The target is shikimate kinase.

Target sequence: MKIYLIGFMGSGKSHWGRQLSACMNIPFFDLDDVIVLREGKPITEIFADQGEEYFRLLEKDTLINLTNGHEAFVLSCGGGTPCFFGNIDYMKEHGKVIWLNTATAVLIDRLLKEKQHRPLLRDIPDEDMKSFIIKKLHDRKMYYEQAHLSLHEEELSLEQIKEAILNE

Starting minibinder: MTDEKVKKLIKQAAKEQLKKGESFNAVAFKLHELAGDDEETLDKLEKNLDKNEKEYEEKYKKLKQ

Folding the sequences together gives this model.
């Protein structure tokens, strides 16, 4: 069984992915962590050295290699992963795609709380942050909506995620 | 991450955000998104972004035309 978790930053993909992996006794992967391992350098250095298009091609290649190299897994995808190079269609062809559909207000609240403790972000006005999140989520939503399953904040529990997977 | 690579990352993020008509604050958000929990990189980004804020705005205004 191959399970792909998609959703915006702050949706809890890795948190729920690890719990689901333990519950189903199948391996957990974080796509960005595998990319870092393969390249031997962090995402920021990949972007600095080779740019976004290269990173997105590497992301696609890593997604394909993970999918072909393992019979079962839970994969936490990056927030942008489904949006490039037909990756959403590829994932749907090879397993179950689950959108952790955290409400926009919750995502905003989480990021505004993080903002207070991040030097890079703390001086950004809260309204600018809200506007950016809304716009970014709007731009990505057309890809997230293509998932097989959409789980809302009130439905996020390990038991509900498992039930949703089994009823497909 | 070297200071030179940090400056290069800032330039790439700024170019992308300015082409979309975004504010300077959107550059900071993009850089945070890319850095994740890498505290060393976040610190270097903050220092380099603050130091160059006016230069960034002037340098990349031309890209909006």
């Amino acid at each position: 069984m191959k399970i792909y978790l998609i959703g915006f930053m702050g949706s809890g993909k890795s948190h729920w992915g690890r719990q689901l992996s333990a519950c189903m006794n199948i391996p957990f992967f974080d796509l960005d962590d595998v990319i870092v391992l393969r390249e031997g350098k962090p995402i920021t250095e990949i972007f600095a050295d080779q740019g976004e298009e290269y990173f997105r091609l590497l992301e696609k290649d890593t997604l394909i290699n993970l999918t072909n190299g393992h019979e079962a897994f839970v994969l936490s995808c990056g927030g942008g992963t489904p949006c490039f190079f037909g990756n959403i269609d590829y994932m749907k062809e090879h397993g179950k795609v689950i959108w952790l559909n955290t409400a926009t207000a919750v995502l905003i609240d989480r990021l505004l709380k993080e903002k207070q403790h991040r030097p890079l972000l703390r001086d950004i006005p809260d309204e600018d942050m809200k506007s950016f999140i809304i716009k970014k989520l709007h731009d990505r939503k057309m890809y997230y909506e293509q998932a097989h399953l959409s789980l809302h904040e009130e439905e996020l529990s390990l038991e509900q995620i498992k039930e949703a997977i089994l009823n497909e | 991450m070297t200071d030179e690579k940090v400056k290069k990352l800032i330039k790439q993020a700024a170019k992308e955000q300015l082409k979309k008509g975004e504010s300077f604050n959107a550059v900071a958000f993009k850089l945070h998104e890319l850095a994740g929990d890498d505290e060393e990189t976040l610190d270097k980004l903050e220092k380099n972004l603050d130091k160059n804020e006016k230069e960034y705005e002037e340098k990349y205004k031309k890209l909006k035309q």

All structures and binding effects described here were predicted from modelled interfaces, not measured.

## Candidate 1: positions 26 and 34

Ala26Ile and Leu34Val altered two residues on the binder's second helix, which rested against target Phe132 and Phe47, respectively. Engineered into the starting design, they greatly loosened predicted binding. No reliable complex emerged, so neither change could be singled out.

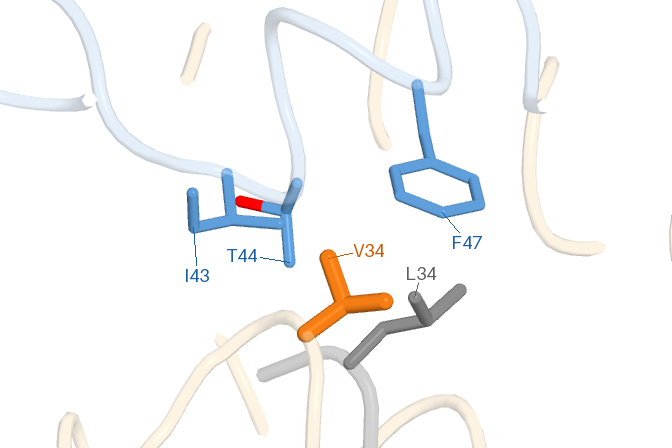
Leu34Val overlaid on the earlier complex, with the old side chain gray, the new one orange, and target Ile43, Thr44 and Phe47 blue. Only one of the repeated predictions is pictured each time, with dashes for its possible hydrogen bonds; the discussion ignores those that don't recur across predictions.

## Candidate 2: positions 33 and 34

Glu33Ser removed an acid that touched target Met9 and formed salt bridges with Lys136 and Arg140, while Leu34Phe enlarged the residue beside target Phe47. The variant was predicted to perform far worse than the running best. Its placement was uncertain, but lost charge pairing or crowding could have been responsible.

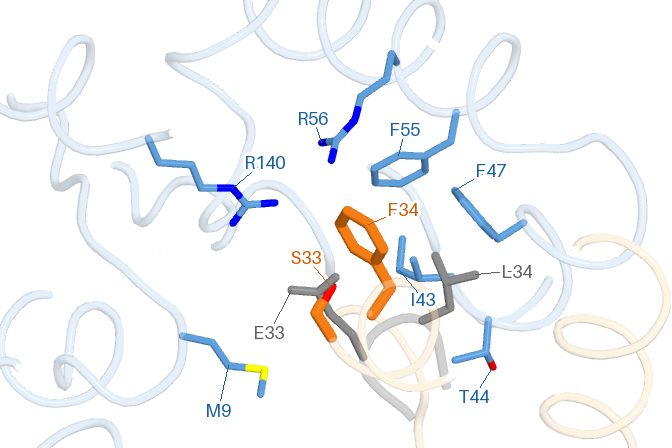
Leu34Phe and Glu33Ser near target Met9, Phe47 and Arg140.

## Candidate 3: positions 12 and 29

Gln12Tyr replaced a first-helix residue hydrogen-bonded to the backbone of target Phe47. Phe29Asp replaced a ring nestled among target Leu111, Met129 and Phe132. With both installed, the modelled binder was far inferior and had no dependable placement. Putting a charge in that hydrophobic patch was the likelier cause.

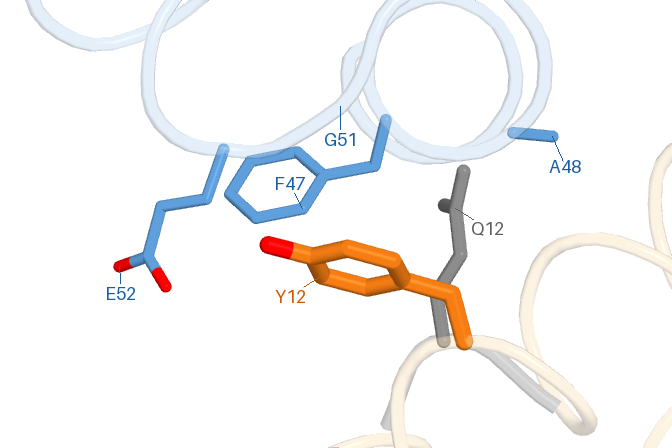
Gln12Tyr overlaid on the earlier complex, near target Phe47 and Ala48.

## Candidate 4: positions 5 and 12

Lys5Phe removed the first helix's salt bridges to target Glu45 and Asp49, and Gln12Ser shortened the residue meeting target Phe47 and Ala48. Together they preserved predicted binding but were not kept. Ser12 only grazed Phe47, while Phe5 lay against both acids, perhaps making up for the lost bridges.

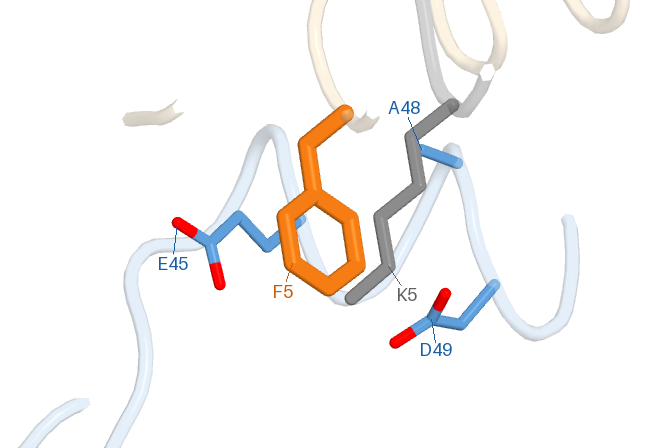
Lys5Phe near target Glu45, Ala48 and Asp49.

## Candidate 5: position 28

Ala28Tyr enlarged a second-helix residue that just brushed target Leu120, Leu121 and Ile124. The variant's computed performance fell far below the running best, and no convincing complex formed. There was probably too little room for a ring.

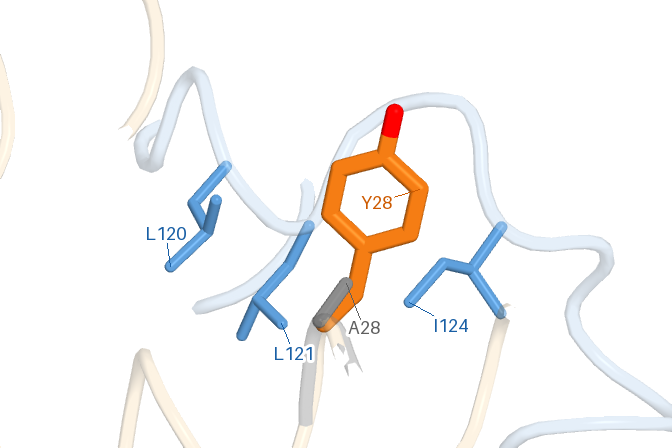
Ala28Tyr overlaid on the earlier complex, near target Leu120, Leu121 and Ile124.

## Candidate 6: positions 12 and 31

Gln12Tyr, beside target Phe47, was paired with Leu31Val, at a position skimming target Leu120. The binder was predicted to be equivalent, and the running best stood. Tyr12 lay against Phe47 and hydrogen-bonded to target Glu52, while Val31 still skimmed Leu120. This tolerance of tyrosine suggested that Phe29Asp had caused the loss in candidate 3.

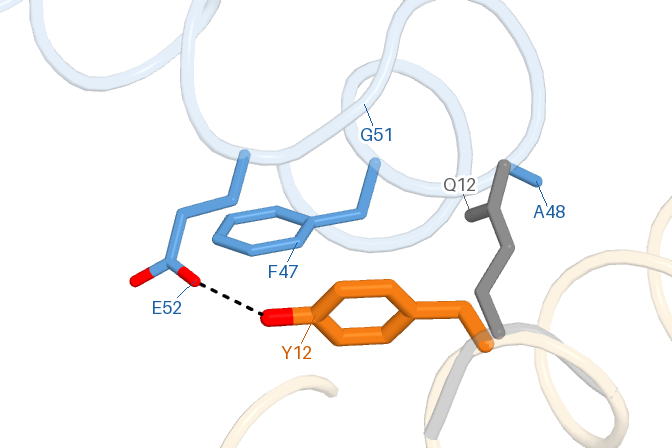
Gln12Tyr near target Phe47 and Glu52.

## Candidate 7: position 46

Glu46Arg reversed the charge of a third-helix residue that touched target Pro119 and Leu120 and paired with Arg122. The change sharply loosened predicted binding and left no trustworthy complex. Repulsion from the target's nearby arginines was a plausible reason.

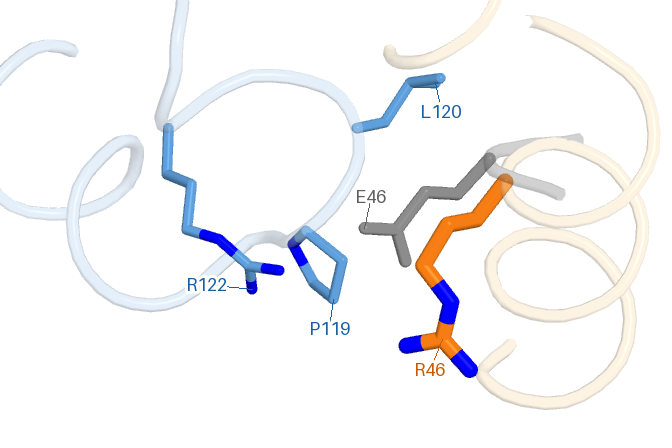
Glu46Arg overlaid on the earlier complex, near target Pro119, Leu120 and Arg122.

## Candidate 8: position 32

His32Phe replaced a second-helix histidine that hydrogen-bonded to target Glu114 and touched Arg118 and Leu121. The variant was predicted to perform better than the running best and took its place. Phe32 kept those neighbours and also reached target Met9. Better nonpolar packing apparently outweighed the lost hydrogen bond.

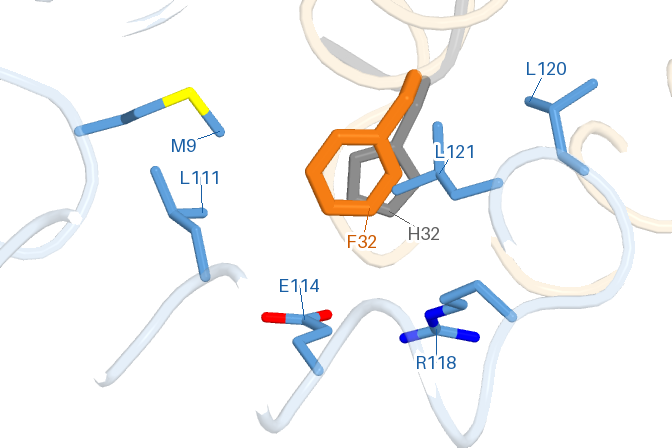
His32Phe among target Met9, Glu114, Arg118 and Leu121.

## Candidate 9: positions 9 and 53

Leu9Ala trimmed a first-helix residue lying against target Thr44 and Phe47, and Glu53Lys reversed a third-helix charge with no regular target partner. With both installed, the modelled binder was far superior and became the running best. Ala9 made little contact, but binder Gln12 and Ala13 settled against Phe47, as though the helix could now sit closer. Lys53 came just within reach of target Asp123, a favorable charge match. Either change could have driven the gain.

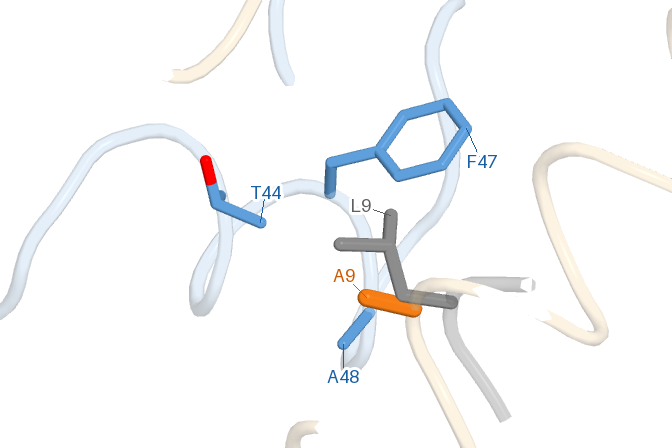
Leu9Ala near target Thr44, Phe47 and Ala48.

## Candidate 10: position 30

Lys30Phe replaced a second-helix lysine that touched target Phe47 and paired with Glu52 but sat near the like-charged Arg56. The change preserved predicted binding and was not adopted. Phe30 leaned on Phe47 and Glu52, so packing and relief from repulsion may have balanced the lost salt bridge.

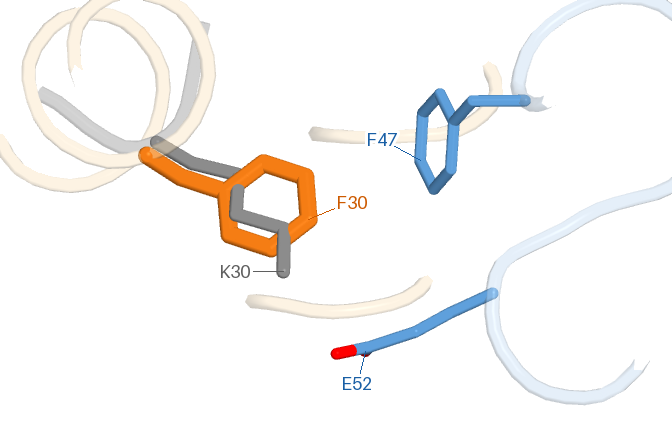
Lys30Phe near target Phe47 and Glu52.

## Candidate 11: position 46

Glu46Ile removed an acid that now paired with target Arg118 and hydrogen-bonded to the Leu120 backbone. The variant was predicted to perform far worse than the running best. Ile46 touched target Leu120 and Leu121, but hydrophobic contact seemed a poor substitute for the carboxylate's polar interactions.

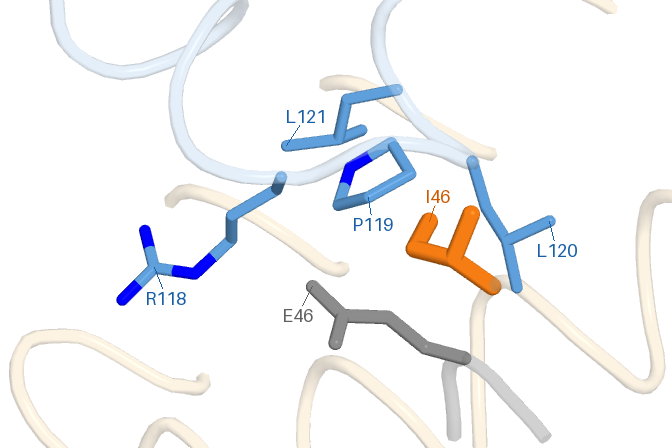
Glu46Ile near target Arg118, Leu120 and Leu121.

## Candidate 12: positions 7 and 46

Lys7Val altered a first-helix residue without lasting target contact, and Glu46Asp shortened the acid facing target Arg118. The binder was computed to be equivalent, and the pair was set aside. Val7 stayed off the interface, while Asp46 retained the salt bridge and backbone hydrogen bond, suggesting that charge mattered more than length.

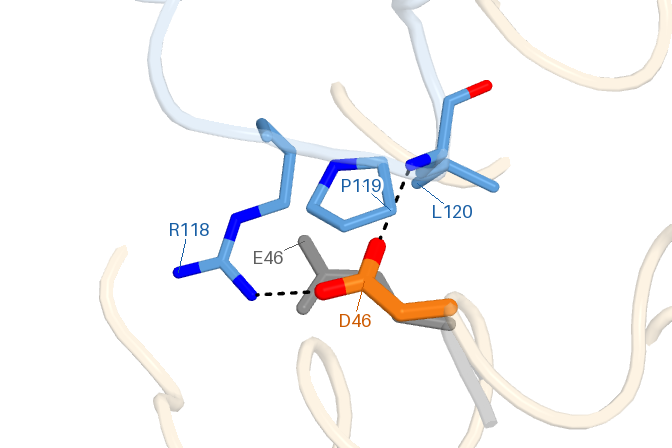
Glu46Asp near target Arg118, Pro119 and Leu120.

## Candidate 13: positions 5 and 32

Lys5Arg swapped the base paired with target Glu45 and Asp49, and Phe32Tyr added a hydroxyl to the ring beside target Met9 and Leu121. Engineered into the running best, they loosened predicted binding. Arg5 kept both salt bridges, and Tyr32 kept its neighbours and added target Leu120, so these contacts did not explain the decline.

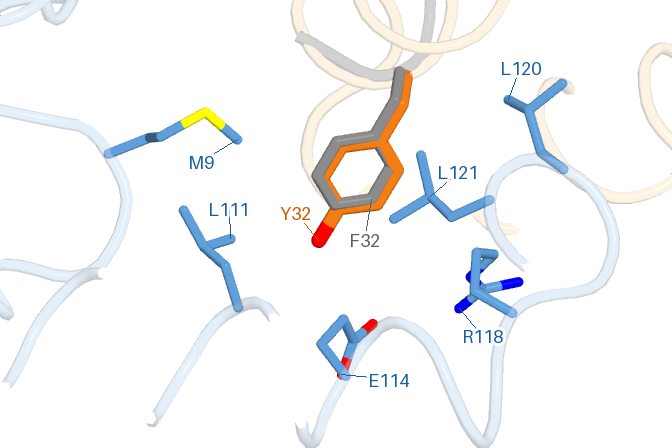
Phe32Tyr among target Met9, Glu114, Leu120 and Leu121.

## Candidate 14: positions 9 and 30

Ala9Leu restored bulk where alanine lightly met target Thr44, Phe47 and Ala48, and Lys30Ser removed the lysine paired with target Glu52. Predicted performance was worse than the running best. Ser30 lost touch with the target, Leu9 pressed on Thr44, and binder Gln12 and Ala13 no longer lay against Phe47. Leucine may have propped the helix away, although its effect was not isolated.

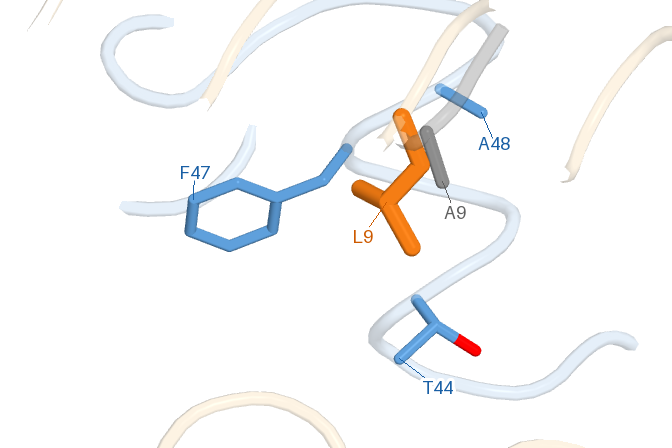
Ala9Leu near target Thr44, Phe47 and Ala48.

## Candidate 15: positions 7 and 30

Lys7Val, off the interface, was combined with Lys30Phe, at the position facing target Phe47 and Glu52. The modelled binder was superior and became the running best. Phe30 again met both residues, while binder Phe29 reached target Met9 and binder Leu34 reached target Ile43. Lys30Phe alone had been neutral and Val7 found no target partner, so the contacts left the benefit of the combination unclear.

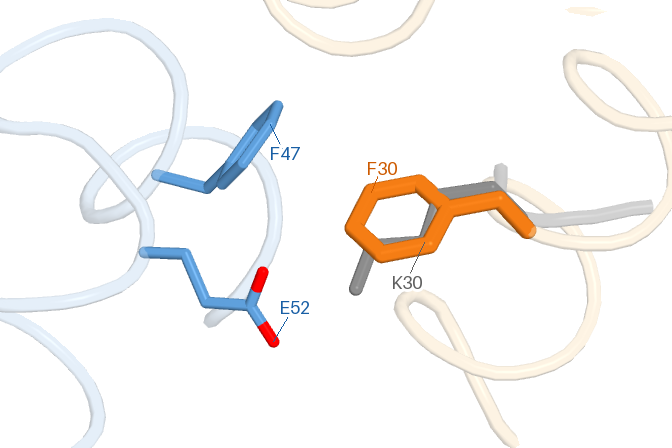
Lys30Phe beside target Phe47 and Glu52.

## Candidate 16: positions 9 and 26

Ala9Ile and Ala26Leu enlarged two alanines, one grazing target Thr44, Phe47 and Ala48 and the other resting on target Phe132. Together they loosened predicted binding. Ile9 contacted Thr44 and Ala48 and Leu26 stayed on Phe132, but binder Met1 lost Thr44. Extra bulk at either site may have disturbed the fit.

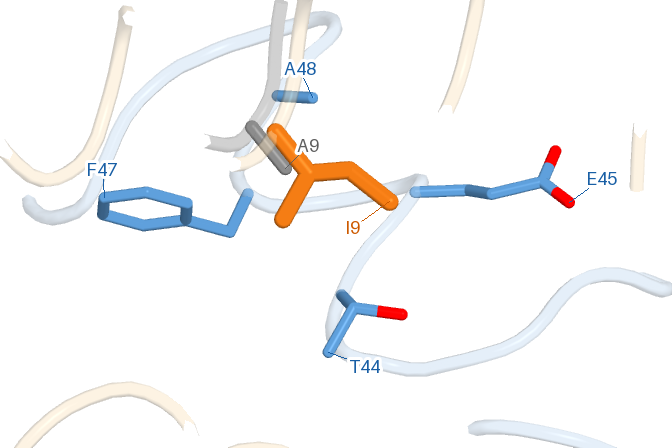
Ala9Ile near target Thr44, Phe47 and Ala48.

## Candidate 17: positions 25 and 26

Asn25Lys replaced a second-helix residue hydrogen-bonded to target Asp128, and Ala26Ser added a hydroxyl beside target Phe132. The variant was predicted to perform on par with the running best and was not kept. Lys25 formed a salt bridge with Asp128, and both new residues touched Phe132, probably a fairly even exchange. Binder Glu46 lost its polar contacts with no evident net cost.

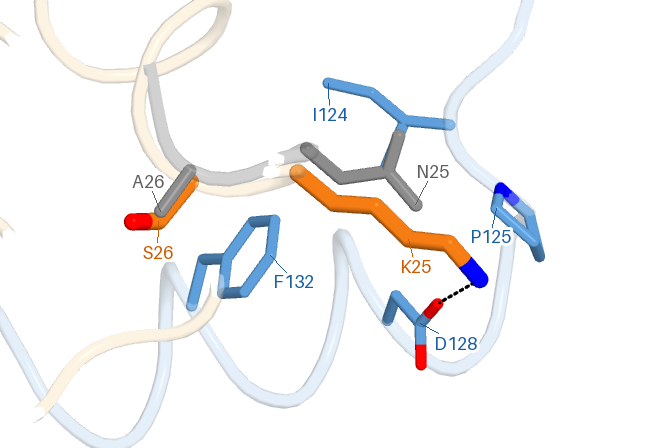
Asn25Lys and Ala26Ser near target Pro125, Asp128 and Phe132.

## Candidate 18: position 1

Met1Arg replaced the binder's first residue, which lay against target Thr44 and Glu45. With it installed, the binder was predicted to be inferior. Arg1 found no stable partner, and binder Lys5 lost its bridge to Glu45, suggesting that methionine had helped seat this end of the chain.

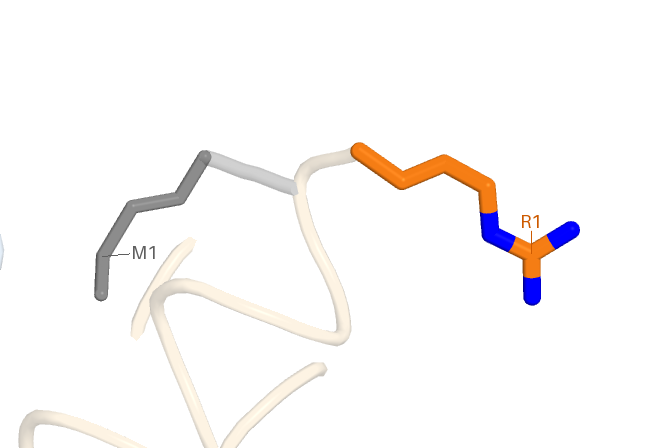
Met1Arg, with the earlier binder overlaid on the new complex and no target residue close enough to draw.

## The overall best

Candidate 15 ranked highest, with far better predicted binding than the start. It carried Lys7Val, Leu9Ala, Lys30Phe, His32Phe and Glu53Lys.

Final sequence: MTDEKVVKAIKQAAKEQLKKGESFNAVAFFLFELAGDDEETLDKLEKNLDKNKKEYEEKYKKLKQ

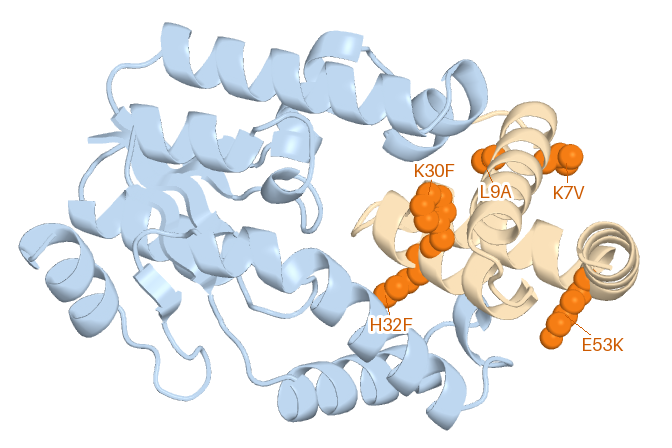
The final complex, with the target pale blue, the binder pale orange and the side chains that differ from the start as orange spheres.

## What this target wants

The predictions favor a hydrophobic face on the binder's second helix, with Phe29 against target Met129 and Phe132, and Phe32 against target Met9 and Leu121. His32Phe was the only change seen to help on its own. Phe30, against target Phe47, was favored only alongside Val7.

Around that face, they favor complementary charges, most clearly an acid at binder position 46 facing the target's Arg118 to Arg122 stretch. The final model also paired binder Glu33 with target Lys136 and Arg140, and binder Lys53 with target Asp123, though neither position was tested alone.

Small side chains appear to suit binder position 28 and, judging only from paired changes, positions 9 and 26. Methionine is preferred to arginine at position 1, while positions 5, 12 and 25 seem more permissive. The predictions argue against a charge at 29, a large ring at 28, and a basic or hydrophobic replacement for the acid at 46.